User: The target is bacterial D-aminoacyl-tRNA deacylase.

Target sequence: MIAVVQRVLQSSVVINGSLYSQIEKGVNILIGFEKGDTVENITRMAKKCSELRIFEDENGKMSNSIIDIDGEMLIVSQFTLAGDVSKGRRPDFTNAMHPDLAKEYYEKFICECKKIIGDDKVKSGIFAADMKVSILNDGPVTIIIKL

Starting minibinder sequence: GLAIQYPANKPPKEVARLRYALRQEAVAEGLRTVSKIRPSDDPSKRILVMWAAPDGEDVERLAR

Predicted complex (target, then binder):
């Protein structure tokens, strides 16, 4: 299970030319699921993303989590994070979770994040949709979490 | 819902941690939450309002 967590001033998803979802200050999370991932990994990933200390305090130190700043999450499914390029230039996706189960895991991950930071603080894309994702990186600060 | 009045000059981090603590209590009871900060009739105060509903219900509708 792979999450790419990016600190943002704003992030949005456009589908079919229309704004589907948007957040202000918080994180964009690209999430990908792999074969062998478990429901326990989903809970652990939601906790790690929520507790990740990547926001600056009043002294400029990265000591605050998204909880401390009351920030928002935009959660976007990205199966290509499971891509393996170690053997060639064409990514190999044989370790990616099957789409039906990955959709279920994506929905559970969103639910777990909502439990931590509140339903009104979590926005998402649409699983497997053609999405135009805007990510206004703040910093930039990008953290990759692998479980 | 729950309503808690607090001083308007309370540090934003302390308000965020209060919202989190109350949410975790509700989640432990199988509830989902939405919360908002609202002005008080007393301008030296603010109001934290929290709505909760069982998992699977549209808790955001309660805050509209």
């Amino acid at each position: 299970m792979i999450a790419v967590v990016q600190r943002v001033l704003q992030s949005s998803v456009v589908i079919n030319g229309s704004l589907y979802s948007q957040i202000e200050k918080g994180v964009n999370i690209l999430i990908g699921f792999e074969k062998g991932d478990t429901v326990e990994n989903i809970t652990r990933m939601a906790k790690k993303c929520s507790e990740l200390r990547i926001f600056e305090d009043e002294n400029g130190k990265m000591s605050n989590s998204i909880i401390d700043i009351d920030g928002e999450m935009l959660i976007v499914s990205q199966f290509t994070l499971a891509g393996d390029v170690s053997k060639g230039r064409r990514p190999d996706f044989t370790n990616a979770m099957h789409p039906d189960l990955a959709k279920e895991y994506y929905e559970k991950f969103i639910c777990e994040c909502k439990k931590i930071i509140g339903d009104d603080k979590v926005k998402s894309g649409i699983f497997a949709a053609d999405m135009k994702v805007s990510i206004l990186n703040d910093g930039p600060v990008t953290i990759i979490i692998k479980l | 819902g729950l309503a808690i009045q607090y001083p308007a000059n309370k540090p934003p981090k302390e308000v965020a941690r209060l919202r989190y603590a109350l949410r975790q209590e509700a989640v432990a009871e199988g509830l989902r939450t939405v919360s908002k900060i609202r002005p008080s009739d007393d301008p030296s105060k603010r109001i934290l309002v929290m709505w909760a509903a069982p998992d699977g219900e549209d808790v955001e509708r309660l805050a509209r």

Model: Every gain, loss or lack of effect described here is a computed estimate rather than a measurement, as is every structure.

User: The first round changes the binder with Y20L in helix 1 and R32L in strand 2. What happens?

Model: The variant is a far poorer predicted binder. Y20 rests against target I67, while R32 touches target K114 and forms a salt bridge with D119. Leucine supplies neither an aromatic ring nor a charge, so either loss could matter, but the variant has no reliable modelled placement to inspect. The starting design remains the parent.

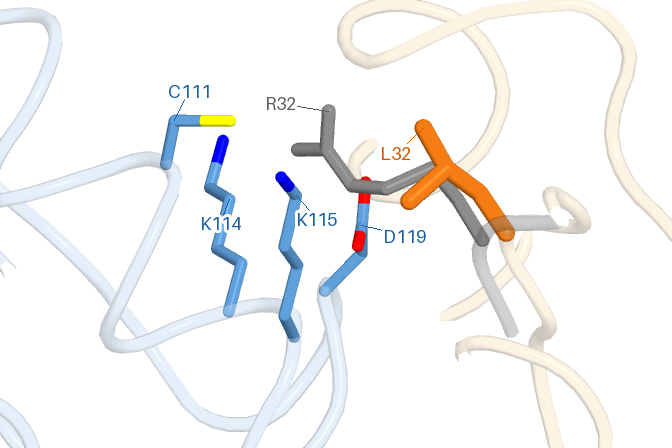
R32L is overlaid on the parent's pose near target K114 and D119, with the old side chain gray, the new one orange and target residues blue. Here and below, any dashes link polar atoms that lie close in one sampled model; the description keeps to bonds found in a majority of the models.

User: What about A16Q and R23Q, both in helix 1?

Model: This design is predicted to bind much more weakly, and its position is uncertain. In the parent, A16 touches target D68, and R23 lies along target I116, I117 and G118, hydrogen bonding to both isoleucine backbones. Glutamine may be too bulky at 16 or too short at 23.

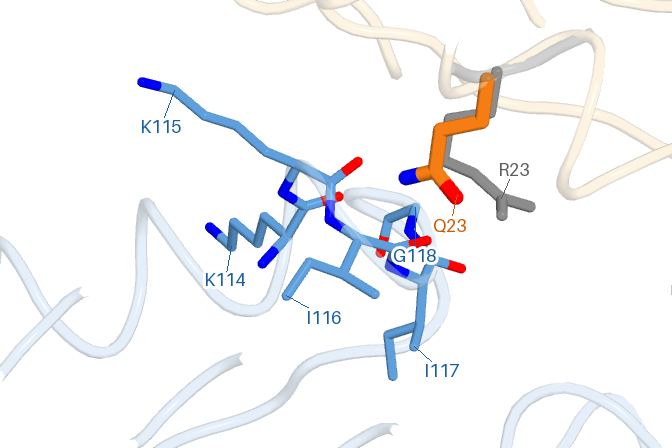
R23Q is superimposed on the parent's pose beside target I116, I117 and G118.

User: And R23Q with R32E?

Model: That pair is far inferior by the score, with no dependable pose. Besides removing the arginine that bonds to the target backbone, it puts a negative charge where R32 pairs with target D119, plausibly turning attraction into repulsion.

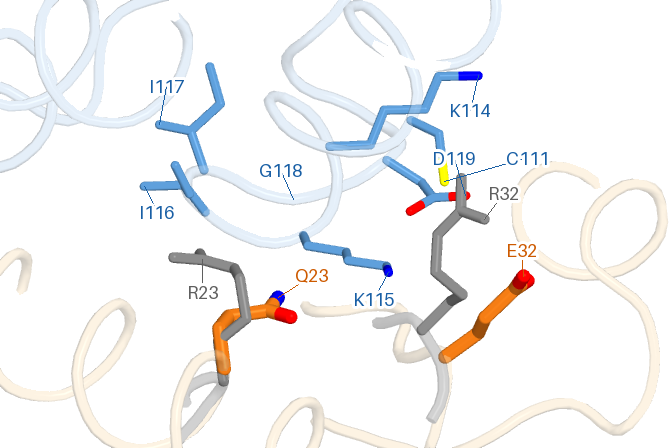
R23Q and R32E are overlaid on the parent's pose near target K114 through D119.

User: How do P12A and R19K in helix 1 fare with S35D in strand 2?

Model: They give a better predicted binder, which becomes the parent. K19 keeps the arginine's salt bridge to target D70 and still lies near the like charge of target K121. Position 12 has no lasting target contact either way, and position 35 only grazes target D120 before and after. The contacts do not explain the gain.

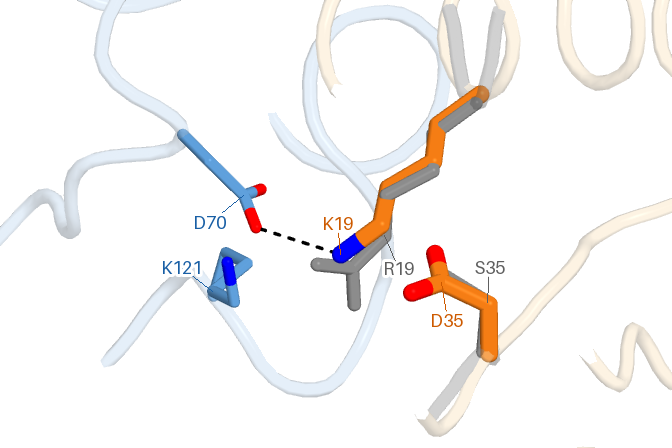
R19K and S35D are shown with target D70 and K121.

User: Next come R23K, T33S in strand 2 and E60T in helix 2. What is the result?

Model: Predicted binding is much weaker, and the binder cannot be placed reliably. In the parent, R23 bonds to the backbone of target I116, T33 shares a backbone hydrogen bond with target D119, and E60 touches target D119 and D120. Lysine keeps the charge but lacks arginine's flat array of hydrogen bond donors, one possible cause among these changes.

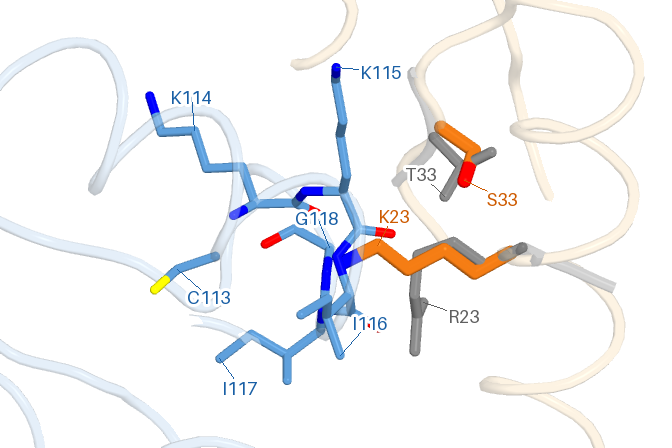
R23K and T33S are laid onto the parent's pose beside target C113 through G118.

User: What do K13I in helix 1 and V34A in strand 2 do?

Model: The design is predicted to bind more tightly, so both carry forward. I13 gives up the lysine's hydrogen bond to target N64 but stays against D68. A34 keeps the valine's contact with target D120 and loses that with D119. Binder R17 and R23 also stop packing against target I67 and I116, respectively. These losses leave the improvement unexplained, and neither change can be credited alone.

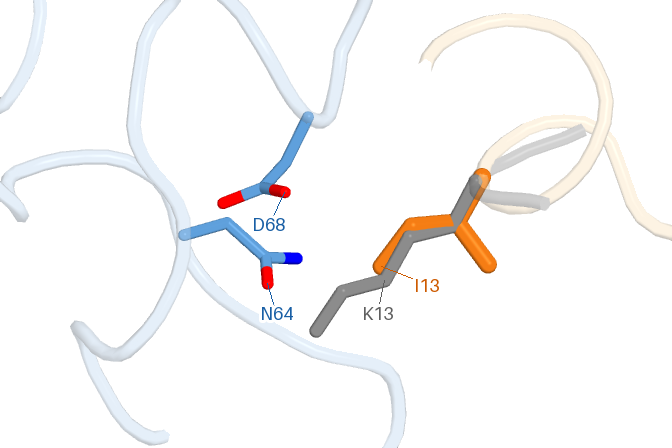
K13I is shown beside target N64 and D68.

User: Suppose V27F, in helix 1, is paired with R32K?

Model: The result is a much poorer predicted binder without a trustworthy pose. V27 sits against target K115, where phenylalanine may be too large. Lysine at 32 remains positive, but may not reproduce the arginine's pairing with target D119.

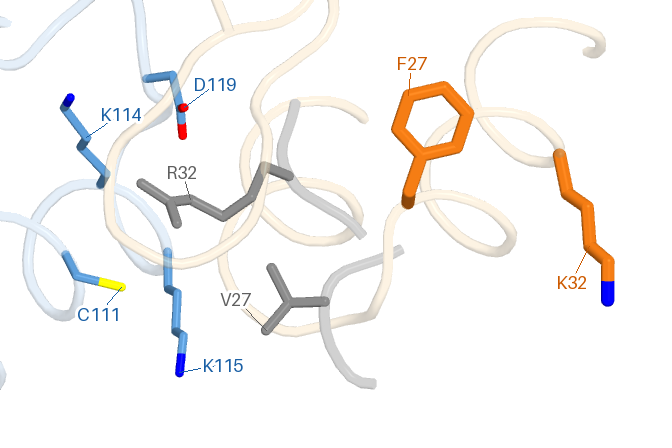
R32K and V27F are overlaid on the parent's pose near target K114, K115 and D119.

User: How about Y20R with R23K?

Model: By the score it is far inferior, and its placement is unresolved. Y20R puts a charge where a ring covers the hydrophobic target I67. R23K replaces the group that bonds to the backbone of target I116 and I117. Either could unseat helix 1.

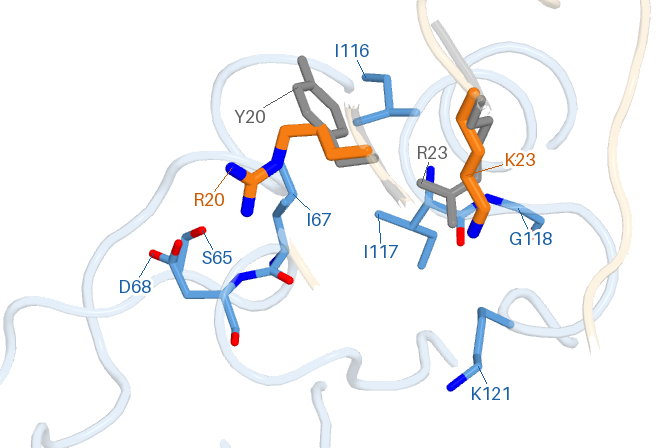
R23K and Y20R are superimposed on the parent's pose near target I67, I116, I117 and G118.

User: What happens with the hydrophobic pair R23L and R32I?

Model: This variant is predicted to bind far more weakly, with no clear docking position. Neither side chain can donate hydrogen bonds, so neither can replace R23's bonds to the target backbone or R32's salt bridge to target D119. Nonpolar bulk appears insufficient at one or both sites.

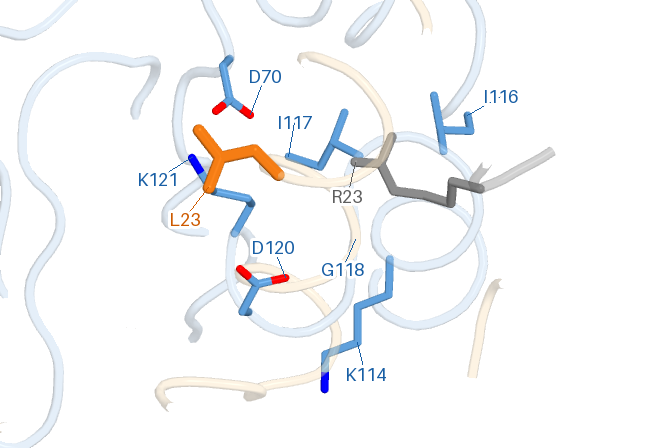
R23L is laid onto the parent's pose beside target I116, I117 and G118.

User: And R32F with E60R?

Model: It is a far poorer predicted binder. F32 leans on target K115, giving up the arginine's contact with K114 and salt bridge to D119. R60 finds no steady partner, whereas the parent's E60 touches target D119 and D120 and forms a salt bridge with K123. Placing an arginine near acidic residues does not ensure that it pairs with them.

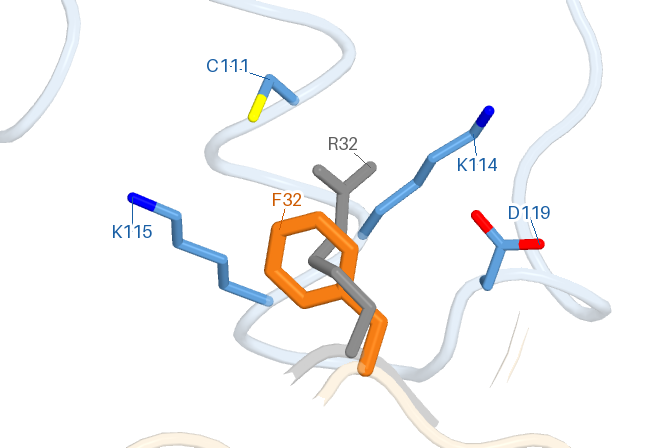
R32F is shown with target C111, K114, K115 and D119.

User: What follows from K19E and Q24K, both in helix 1?

Model: Much weaker binding is predicted, and no convincing pose emerges. K19E puts an acid where lysine pairs with target D70, and repulsion there might outweigh any attraction to target K121. Q24K replaces the amide that hydrogen bonds to the backbone of target K115, adding positive charge near that lysine.

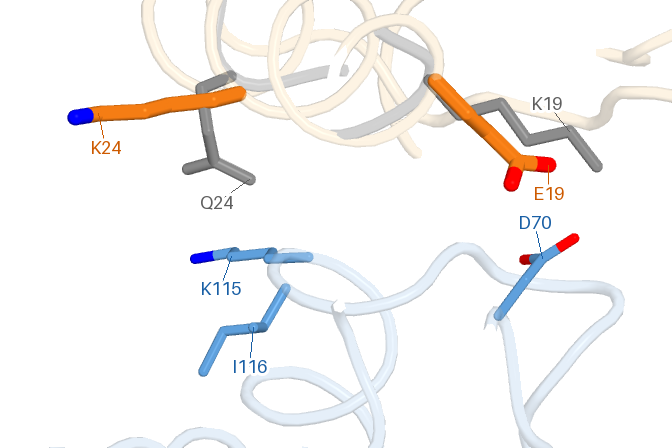
K19E and Q24K are overlaid on the parent's pose near target D70, K115 and I116.

User: How does the round with T33A and E60A go?

Model: The variant is far inferior by the score and cannot be positioned with confidence. E60A removes the charge that pairs with target K123. T33 bonds to target D119 through its backbone, which alanine retains, but threonine's branched side chain favors strands and may help hold that backbone in place.

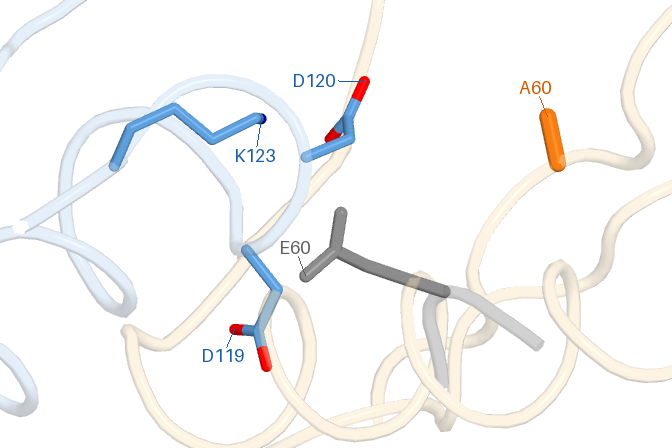
E60A is superimposed on the parent's pose near target D119, D120 and K123.

User: What if E60A comes with A34L instead?

Model: This too is a much poorer predicted binder with an uncertain pose. The partner for target K123 is again missing, and leucine may crowd the spot where A34 meets target D120. This round cannot separate the two effects.

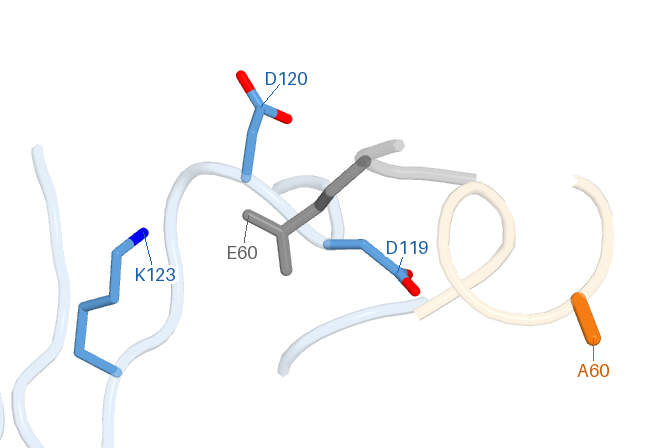
E60A is laid onto the parent's pose beside target D119, D120 and K123.

User: And Q24E with E60I?

Model: The design is predicted to bind much more weakly and lacks a reliable placement. Charged glutamate cannot donate a hydrogen bond, as Q24 probably does to the backbone of target K115. Isoleucine at 60 cannot pair with target K123 and brings a branched, nonpolar group toward target D119 and D120.

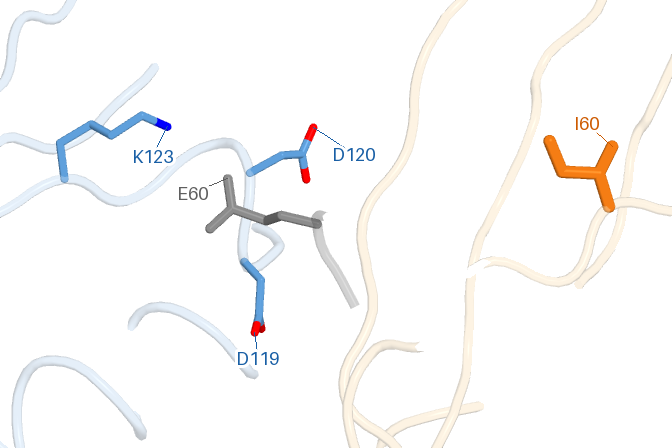
E60I is overlaid on the parent's pose near target D119, D120 and K123.

User: What about D35T together with E60A?

Model: This one is superior by the score and becomes the parent. D35 lies near the like charges of target D70 and D120, whereas neutral T35 just brushes D120. A60 loses the salt bridge to target K123 but still touches D119 and D120. Removing negative charge near this acidic patch plausibly helps. The earlier setbacks with E60A may therefore owe more to T33A and A34L, unless D35T is offsetting a cost here.

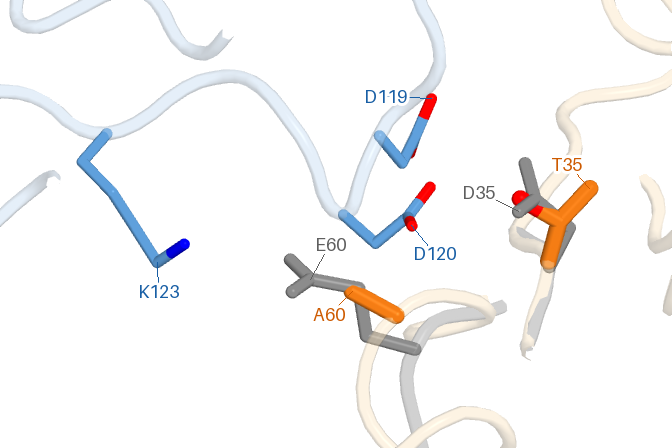
E60A and D35T are shown with target D119, D120 and K123.

User: How do R32K and A60V compare with that parent?

Model: They make a far poorer predicted binder. K32 still touches target D119 but loses the salt bridge and the contact with K114, while V60 keeps the alanine's partners. Binder T35 gains a backbone hydrogen bond to target D120, and binder K19 is no longer close to target K121, yet neither compensates. The lost arginine is the likelier cause, though valine may contribute.

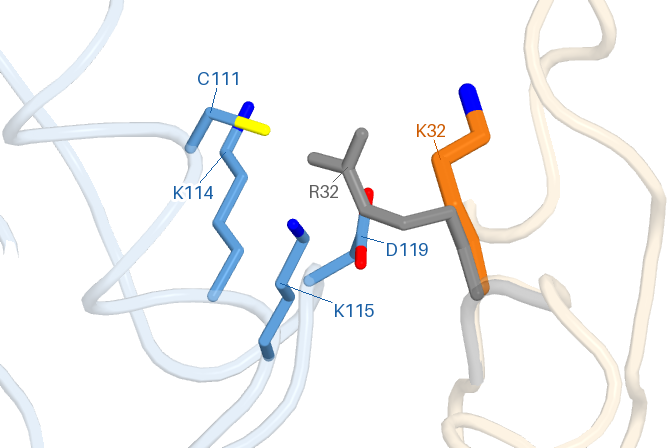
R32K is shown beside target C111, K114, K115 and D119.

User: What comes of I13G in helix 1 and A63P in helix 2?

Model: Binding is predicted to be much weaker. G13 scarcely reaches target D68, which I13 rests against, and position 63 has no steady target contact in either design. Binder A60 leaves target D119 and D120, although binder T35 gains a backbone hydrogen bond to D120 and binder D55 a salt bridge to target K115. Glycine and proline both tend to destabilize helices, which may explain the rearrangement.

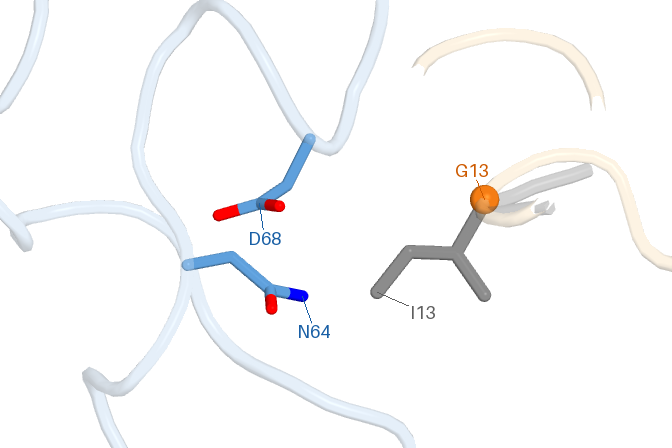
I13G is shown with target N64 and D68.

User: Which design is best overall?

Model: The design from the D35T and E60A round, a far better predicted binder than the start, with a confidently modelled interface. Its net changes are P12A, K13I, R19K, V34A, S35T and E60A.

Final sequence: GLAIQYPANKPAIEVARLKYALRQEAVAEGLRTATKIRPSDDPSKRILVMWAAPDGEDVARLAR

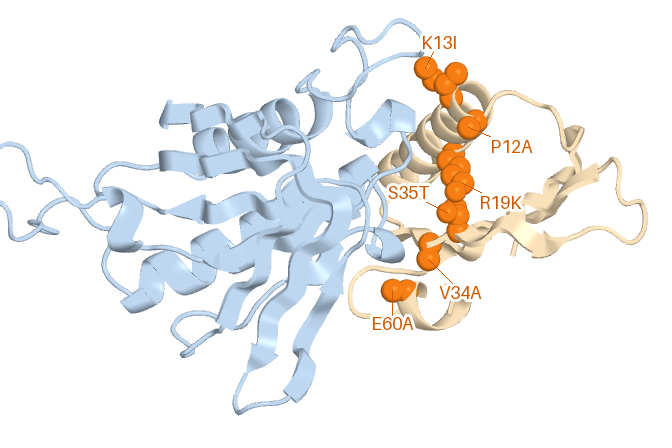
The whole final complex shows the target in pale blue, the binder in pale orange and side chains that differ from the start as orange spheres.

User: What does this target want from a binder?

Model: The predictions favor arginine at binder position 23, bonding to the backbone of target I116 and I117, and at 32, pairing with target D119. Every variant replacing either, even with lysine, is a far poorer predicted binder, though each also carries another change.

Along helix 1, the favored design uses positive R17 and K19 for target D68 and D70, aromatic Y20 for target I67, and the Q24 amide and compact V27 for target K115. Nonpolar I13 and small A16 meet target D68. In strand 2 and helix 2, the T33 backbone and V59 engage target D119, while alanines at 34 and 60 sit against target D120.

The predictions lean toward neutral residues at binder positions 35 and 60. With the caution that no change appears alone, they argue against acids at 19, 24 or 32, extra bulk at 16, 27 or 34, losing the ring at 20 or the threonine at 33, and glycine or proline at helical positions 13 and 63.